# Side-chain replacements in a minibinder for a lipoyl-binding domain

The target is a lipoyl-binding domain-containing protein from Pseudomonadota.

Target sequence: MMSERITALTLPKWGLSMQDGCISTWHVEEGAEVSRGDEIVDIETEKINNTFEAPASGVLRRRLAKEGDEIKVGALFGIIAEADVGDDEIDRFIEAFDAP

Starting binder: PLSPAVQELLEALREFLRQQLPRQSEKAVRKTAYQMGEAELEDPEDREQWKKVVEREMEEIRRELAQ

Backbone model:
């Protein structure tokens, strides 16, 4: 059975009026291994600040938003994937994610 | 009966819980859910009621997802 080898990190909605969040601190470097549940990035919003945990185990292959960036709810801000997934495949996933 | 303010936030809570309980620890989910009430509710009685609502909804959604 094929399981997903690429996990999208997207900004969740934390309330009625939240539209944006700011990436304040990354705790994991690009290229580092993570386990499901590891604290990977702090996110600040107007009213709520909290830490985003890795939803899956793998390697943090992309940090698509940098510290200080403001991103919208649902925006892709990172990629976790197995080490042997090719960079071209990840790039295509990112391109497809942004398409309508 | 829930106040109108709590009732309005309840749907946002349920959507959040369904999305995040499968992906984040219960501790992290509970923390954010409590913060939603502190951020969105002004009436102290609503805030006090909110914690009970969060615990009830987490249990209900957990059961729903286990089916």

Every structure here, and every gain, loss or tie, is a computed estimate rather than a measurement.

## 1. What does Q24→K do in the binder's loop?

Q24 rests against target E53 and hydrogen-bonds to its backbone. With lysine, the binder is far less likely to bind, by the model, and has no reliable docked position. A positive charge might seem to suit E53, but glutamine's backbone bond probably matters more. The starting design remains the parent, the best design so far.

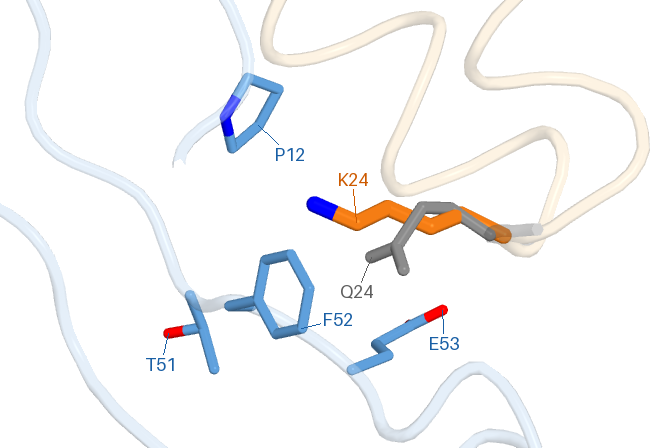
Q24→K laid onto the parent's pose near target T51, F52 and E53, with the old side chain gray, the new one orange and target residues blue. Here and below, any dashes link polar atoms that lie close in one sampled model; the text goes by what most predictions agree on, which may be fewer bonds.

## 2. How does R23→Q + M36→I fare?

Loop residue R23 touches target P55, while M36 in helix 2 lies against target W14, G15 and I48. Predicted affinity is higher, and this variant becomes the parent. Both new residues keep those partners, and binder K31 gains a hydrogen bond to target N50. This variant alone cannot tell us which replacement helps.

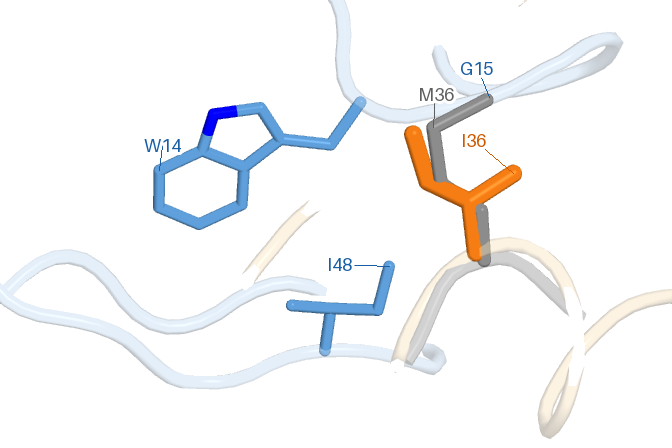
M36→I beside target W14, G15 and I48.

## 3. What happens with Q19→Y in helix 1?

Q19 only grazes target P12 and K13. Tyrosine is computed to be strongly unfavorable, and the model cannot place the binder with confidence. This edge of the interface may be a poor home for a bulky ring.

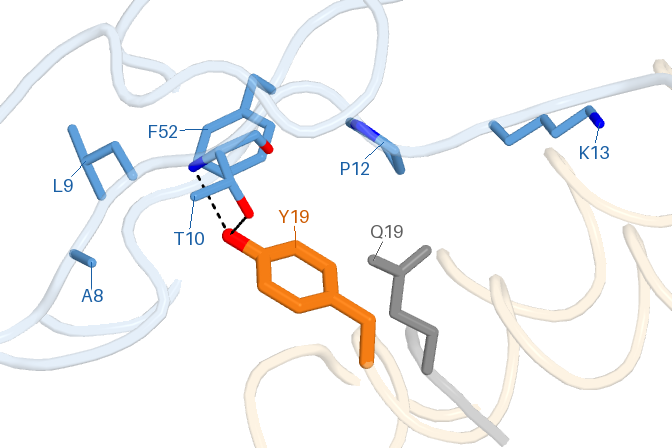
Q19→Y near target P12, K13 and F52.

## 4. What comes of F16→Y + Q24→H?

F16 in helix 1 leans on target W14, and Q24 holds the backbone of target E53. Together the replacements make binding much less likely, by the model. No dependable complex emerges. The added hydroxyl could disturb a nonpolar contact, or histidine could miss the backbone bond; either or both may be responsible.

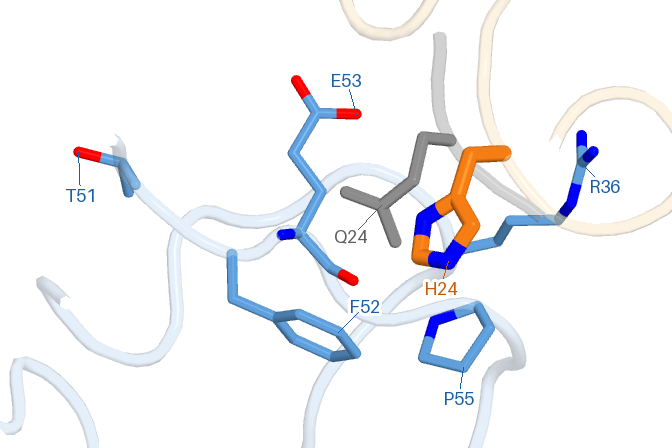
Q24→H near target F52, E53 and P55.

## 5. How does Q19→E compare?

The parent's Q19 sits at the fringe of target P12 and K13. Glutamate is computed to be favorable and is carried forward. Its contacts are just as faint, so they do not explain the gain. Attraction to the positive K13, with no added bulk, is a plausible reason.

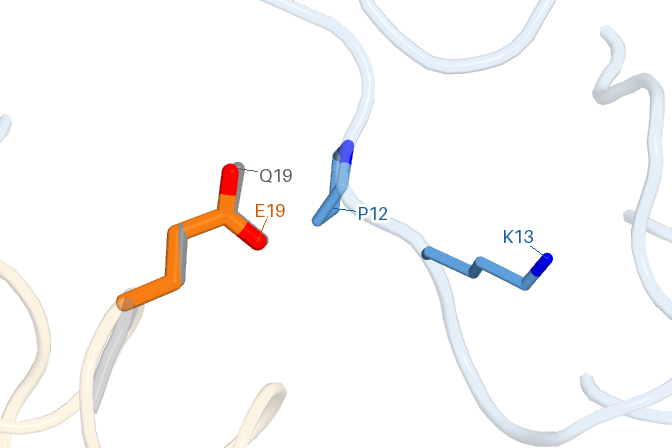
Q19→E beside target P12 and K13.

## 6. What is the effect of R56→K in helix 3?

R56 has no consistent partner on the target. Predicted affinity is essentially unchanged, and the parent keeps arginine. Lysine also stays clear of the target and preserves the charge, which probably explains the tie.

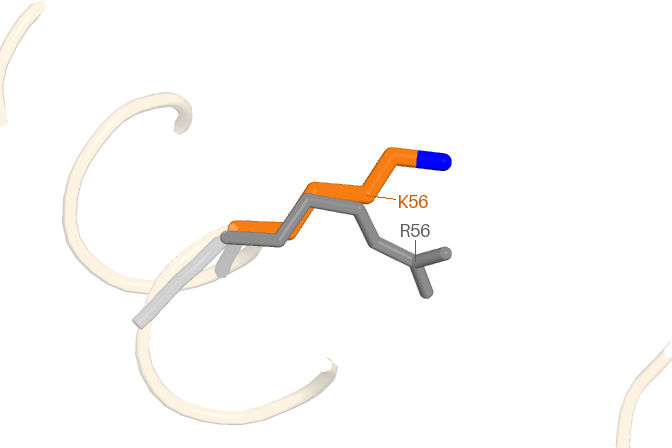
R56→K, with no target residue close enough to draw.

## 7. What does E40→Q do in helix 2?

E40 hydrogen-bonds to the backbone of target L16 and S17, and to the S17 side chain. Predicted affinity falls sharply with glutamine, and the binding position becomes uncertain. The two residues are nearly the same shape, so the site probably needs the carboxylate, whose two charged oxygens readily accept bonds from backbone NH groups and a serine hydroxyl.

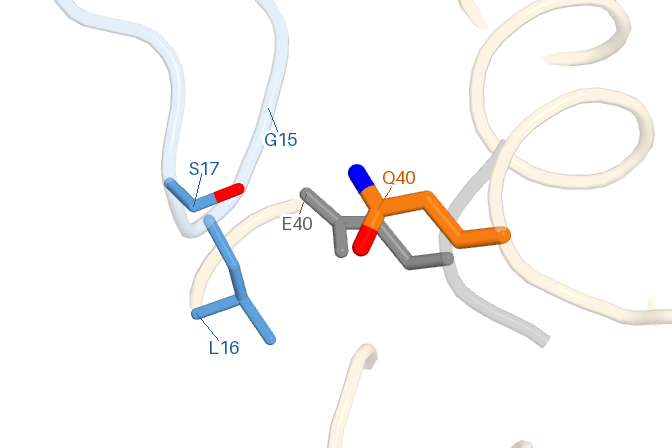
E40→Q beside target G15, L16 and S17.

## 8. And what about E40→R?

This variant alters the same glutamate, with its bonds to target L16 and S17. The model makes it far less likely to bind and finds no convincing arrangement. Arginine is longer, positive and a hydrogen-bond donor, an apparent mismatch for a loop that offers donors of its own.

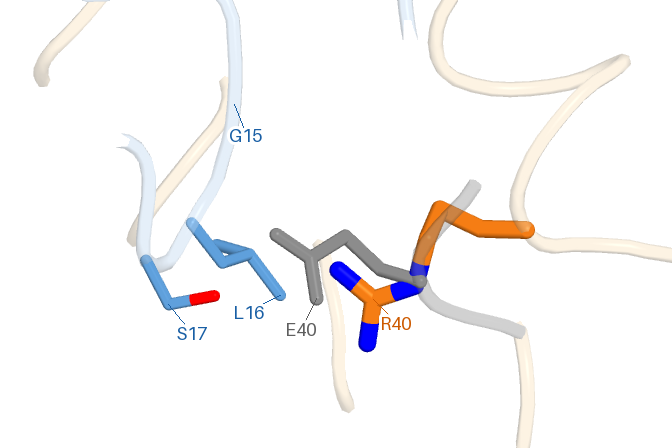
E40→R beside target G15, L16 and S17.

## 9. How does P22→W play out in the loop?

P22 hydrogen-bonds through its backbone to target R36. Tryptophan is computed to be highly unfavorable. That bond survives, and binder A39 even adds a backbone bond to target K47, so the contacts do not account for the loss. Proline's rigid ring may help hold the loop in shape.

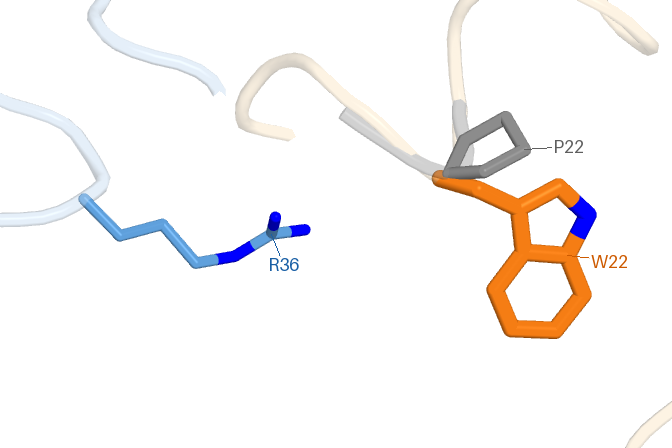
P22→W beside target R36.

## 10. What follows from Q35→R in helix 2?

Q35 lies against target I48 and hydrogen-bonds to target N50 and the backbone of N49. Predicted affinity is much lower with arginine. R35 keeps only the I48 contact. Elsewhere, binder K31 lets go of target N50 and binder Q24 leaves target F52, though binder L9 settles against target L16. Glutamine's amide, which both donates and accepts hydrogen bonds, seems better matched to this polar strand.

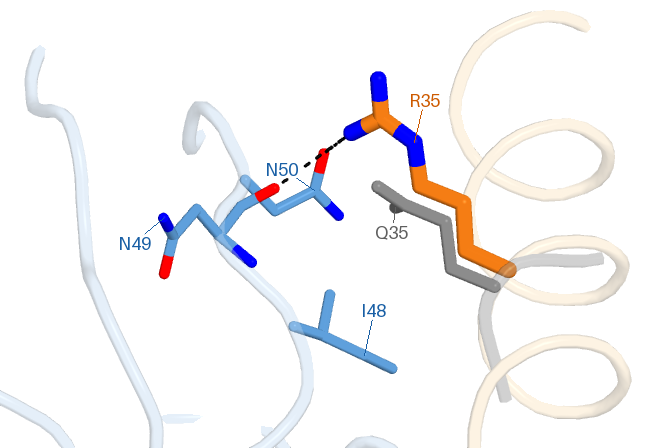
Q35→R beside target I48, N49 and N50.

## 11. What does the model make of Q24→Y?

In the current parent, Q24 touches target F52 and E53 and bonds to the E53 backbone. The tyrosine variant is far less likely to bind, by the model, and lacks a trustworthy pose. After lysine and histidine, this suggests that the site favors glutamine's reach and bonding geometry, even with an aromatic neighbor available.

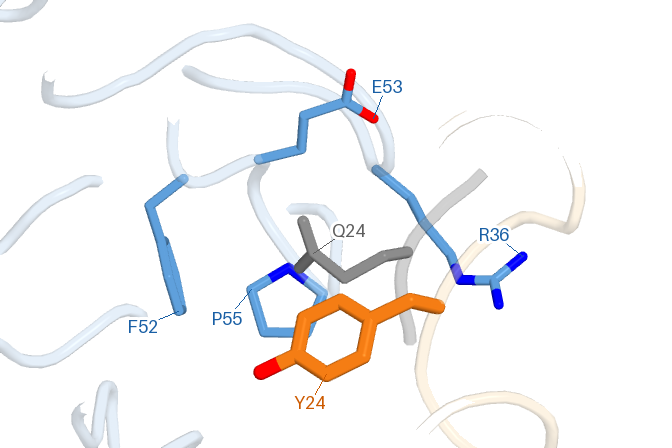
Q24→Y near target R36, F52, E53 and P55.

## 12. What happens with L9→K in helix 1?

L9 just brushes target L16. Lysine brings a large drop in predicted affinity. K9 does make fuller contact with that leucine, but binder K31 and Q35 lose their hydrogen bonds to target N50, and binder Q24 loses target F52. A charge beside a nonpolar patch may shift the binder at the expense of more valuable contacts.

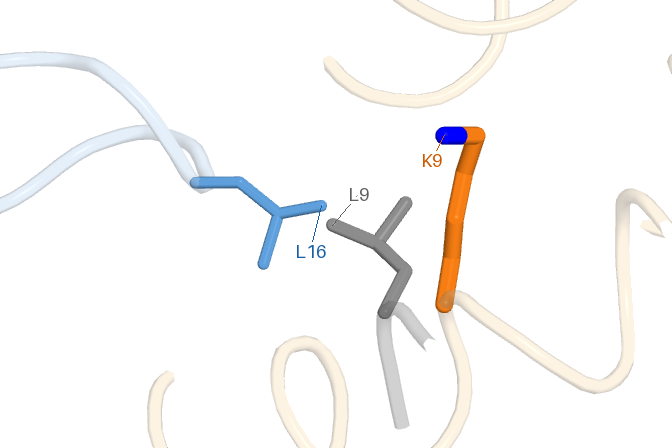
L9→K beside target L16.

## 13. How does Q23→R fare in this parent?

Q23 rests on target P55, and this replacement restores the starting residue. It is computed to be strongly unfavorable. Arginine still touches P55, and binder L9 gains contact with target L16, so the contacts offer no explanation. Repulsion from nearby target R36 is one possibility. Glutamine is preferred here, which suggests it contributed in variant 2, though the share of I36 remains unknown.

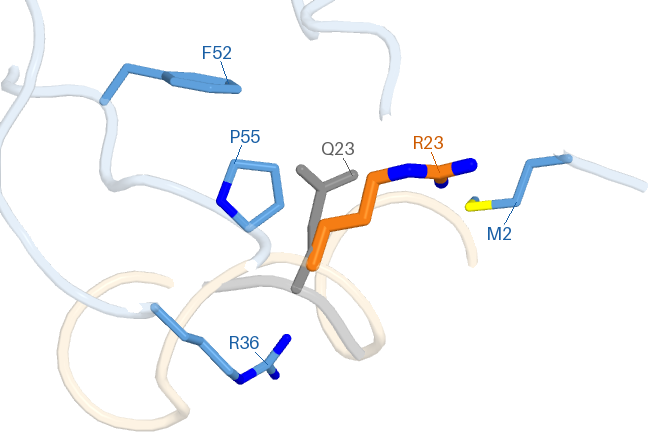
Q23→R near target R36, F52 and P55.

## 14. What does A28→L do in helix 2?

A28 scarcely reaches target E53. With leucine the binder is more likely to bind, by the model, and this variant becomes the parent. L28 nestles against target T51 and E53, probably covering strand surface that alanine leaves open. Binder L9 also gains contact with target L16, while binder K31 gives up its hydrogen bond to target N50.

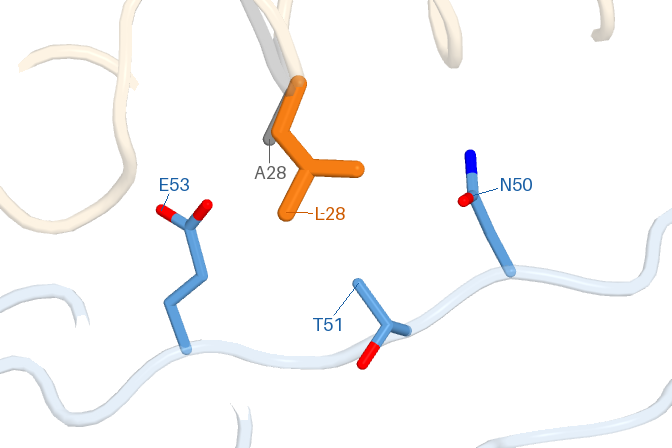
A28→L beside target N50, T51 and E53.

## 15. What comes of E19→K + S25→N?

E19 lies lightly against target P12 and K13, while loop residue S25 bonds to target E53 through both backbone and side chain. Predicted affinity is far lower, with no well-defined complex. Lysine could repel K13, and asparagine could be too long for serine's bonding geometry, but their effects cannot be separated.

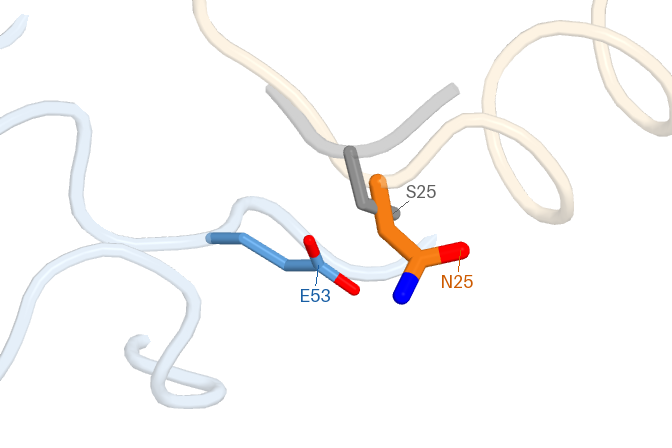
S25→N beside target E53.

## 16. How does P22→A + E40→D compare?

P22 makes its backbone bond to target R36, and E40 touches target L16 while bonding to the L16–S17 loop. The pair is computed to be very unfavorable, leaving the binder's placement in doubt. Alanine may loosen the binder's loop, and aspartate, one carbon shorter than glutamate, may fall short of its partners. Neither is tested alone.

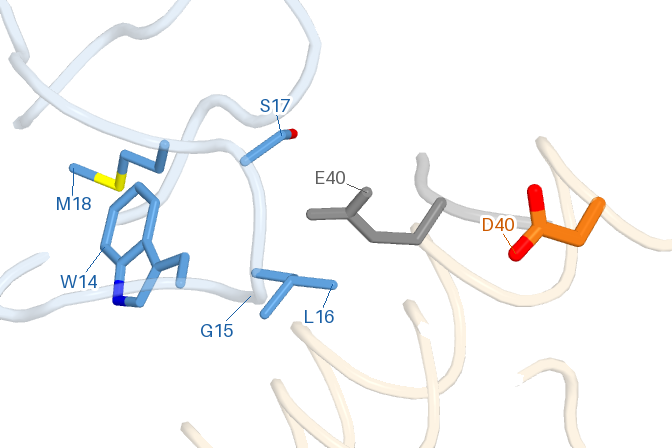
E40→D laid onto the parent's pose near target G15, L16 and S17.

## 17. What is the effect of A39→I in helix 2?

A39 sits against target K47 and I48, with a backbone hydrogen bond to K47. Isoleucine makes binding much less likely, by the model, and yields no credible pose. Alanine is already in close contact here, so a branched side chain probably pushes the helix away.

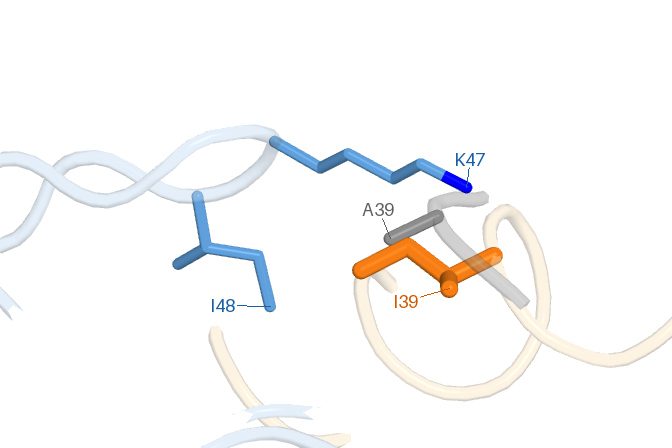
A39→I beside target K47 and I48.

## What this target wants from a binder

The best design is variant 14, which carries Q19→E + R23→Q + A28→L + M36→I. Its predicted affinity is far higher than the starting binder's, and its interface is modelled with confidence.

Final binder: PLSPAVQELLEALREFLREQLPQQSEKLVRKTAYQIGEAELEDPEDREQWKKVVEREMEEIRRELAQ

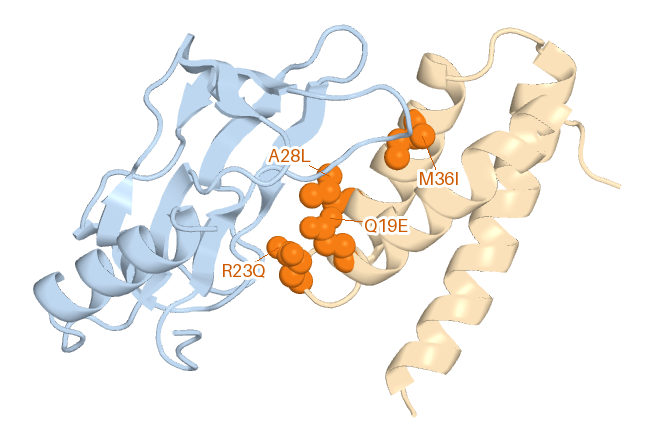
The final complex, with the target pale blue, the binder pale orange and side chains that differ from the start as orange spheres.

The predictions favor nonpolar cover for the target's W14–L16 loop. Binder L9 and A12 meet target L16, while binder F16, T32 and I36 surround target W14. Beside them, position 40 does best as glutamate, which offers both the charge and the reach to bond with target L16 and S17, and position 39 as a small alanine.

Along the target's N50–E53 strand, the model favors precise polar partners: binder T32 and Q35 for N50, and binder Q24 and S25 for E53. Leucine at binder position 28 adds packing on that strand. Proline at 22 and glutamine at 23 suit the binder's loop, and glutamate at 19 suits the edge near target K13.

The predictions argue against positive charges at binder positions 9, 23, 24, 35 and 40, aromatic rings at 19, 22 and 24, and extra bulk at 39.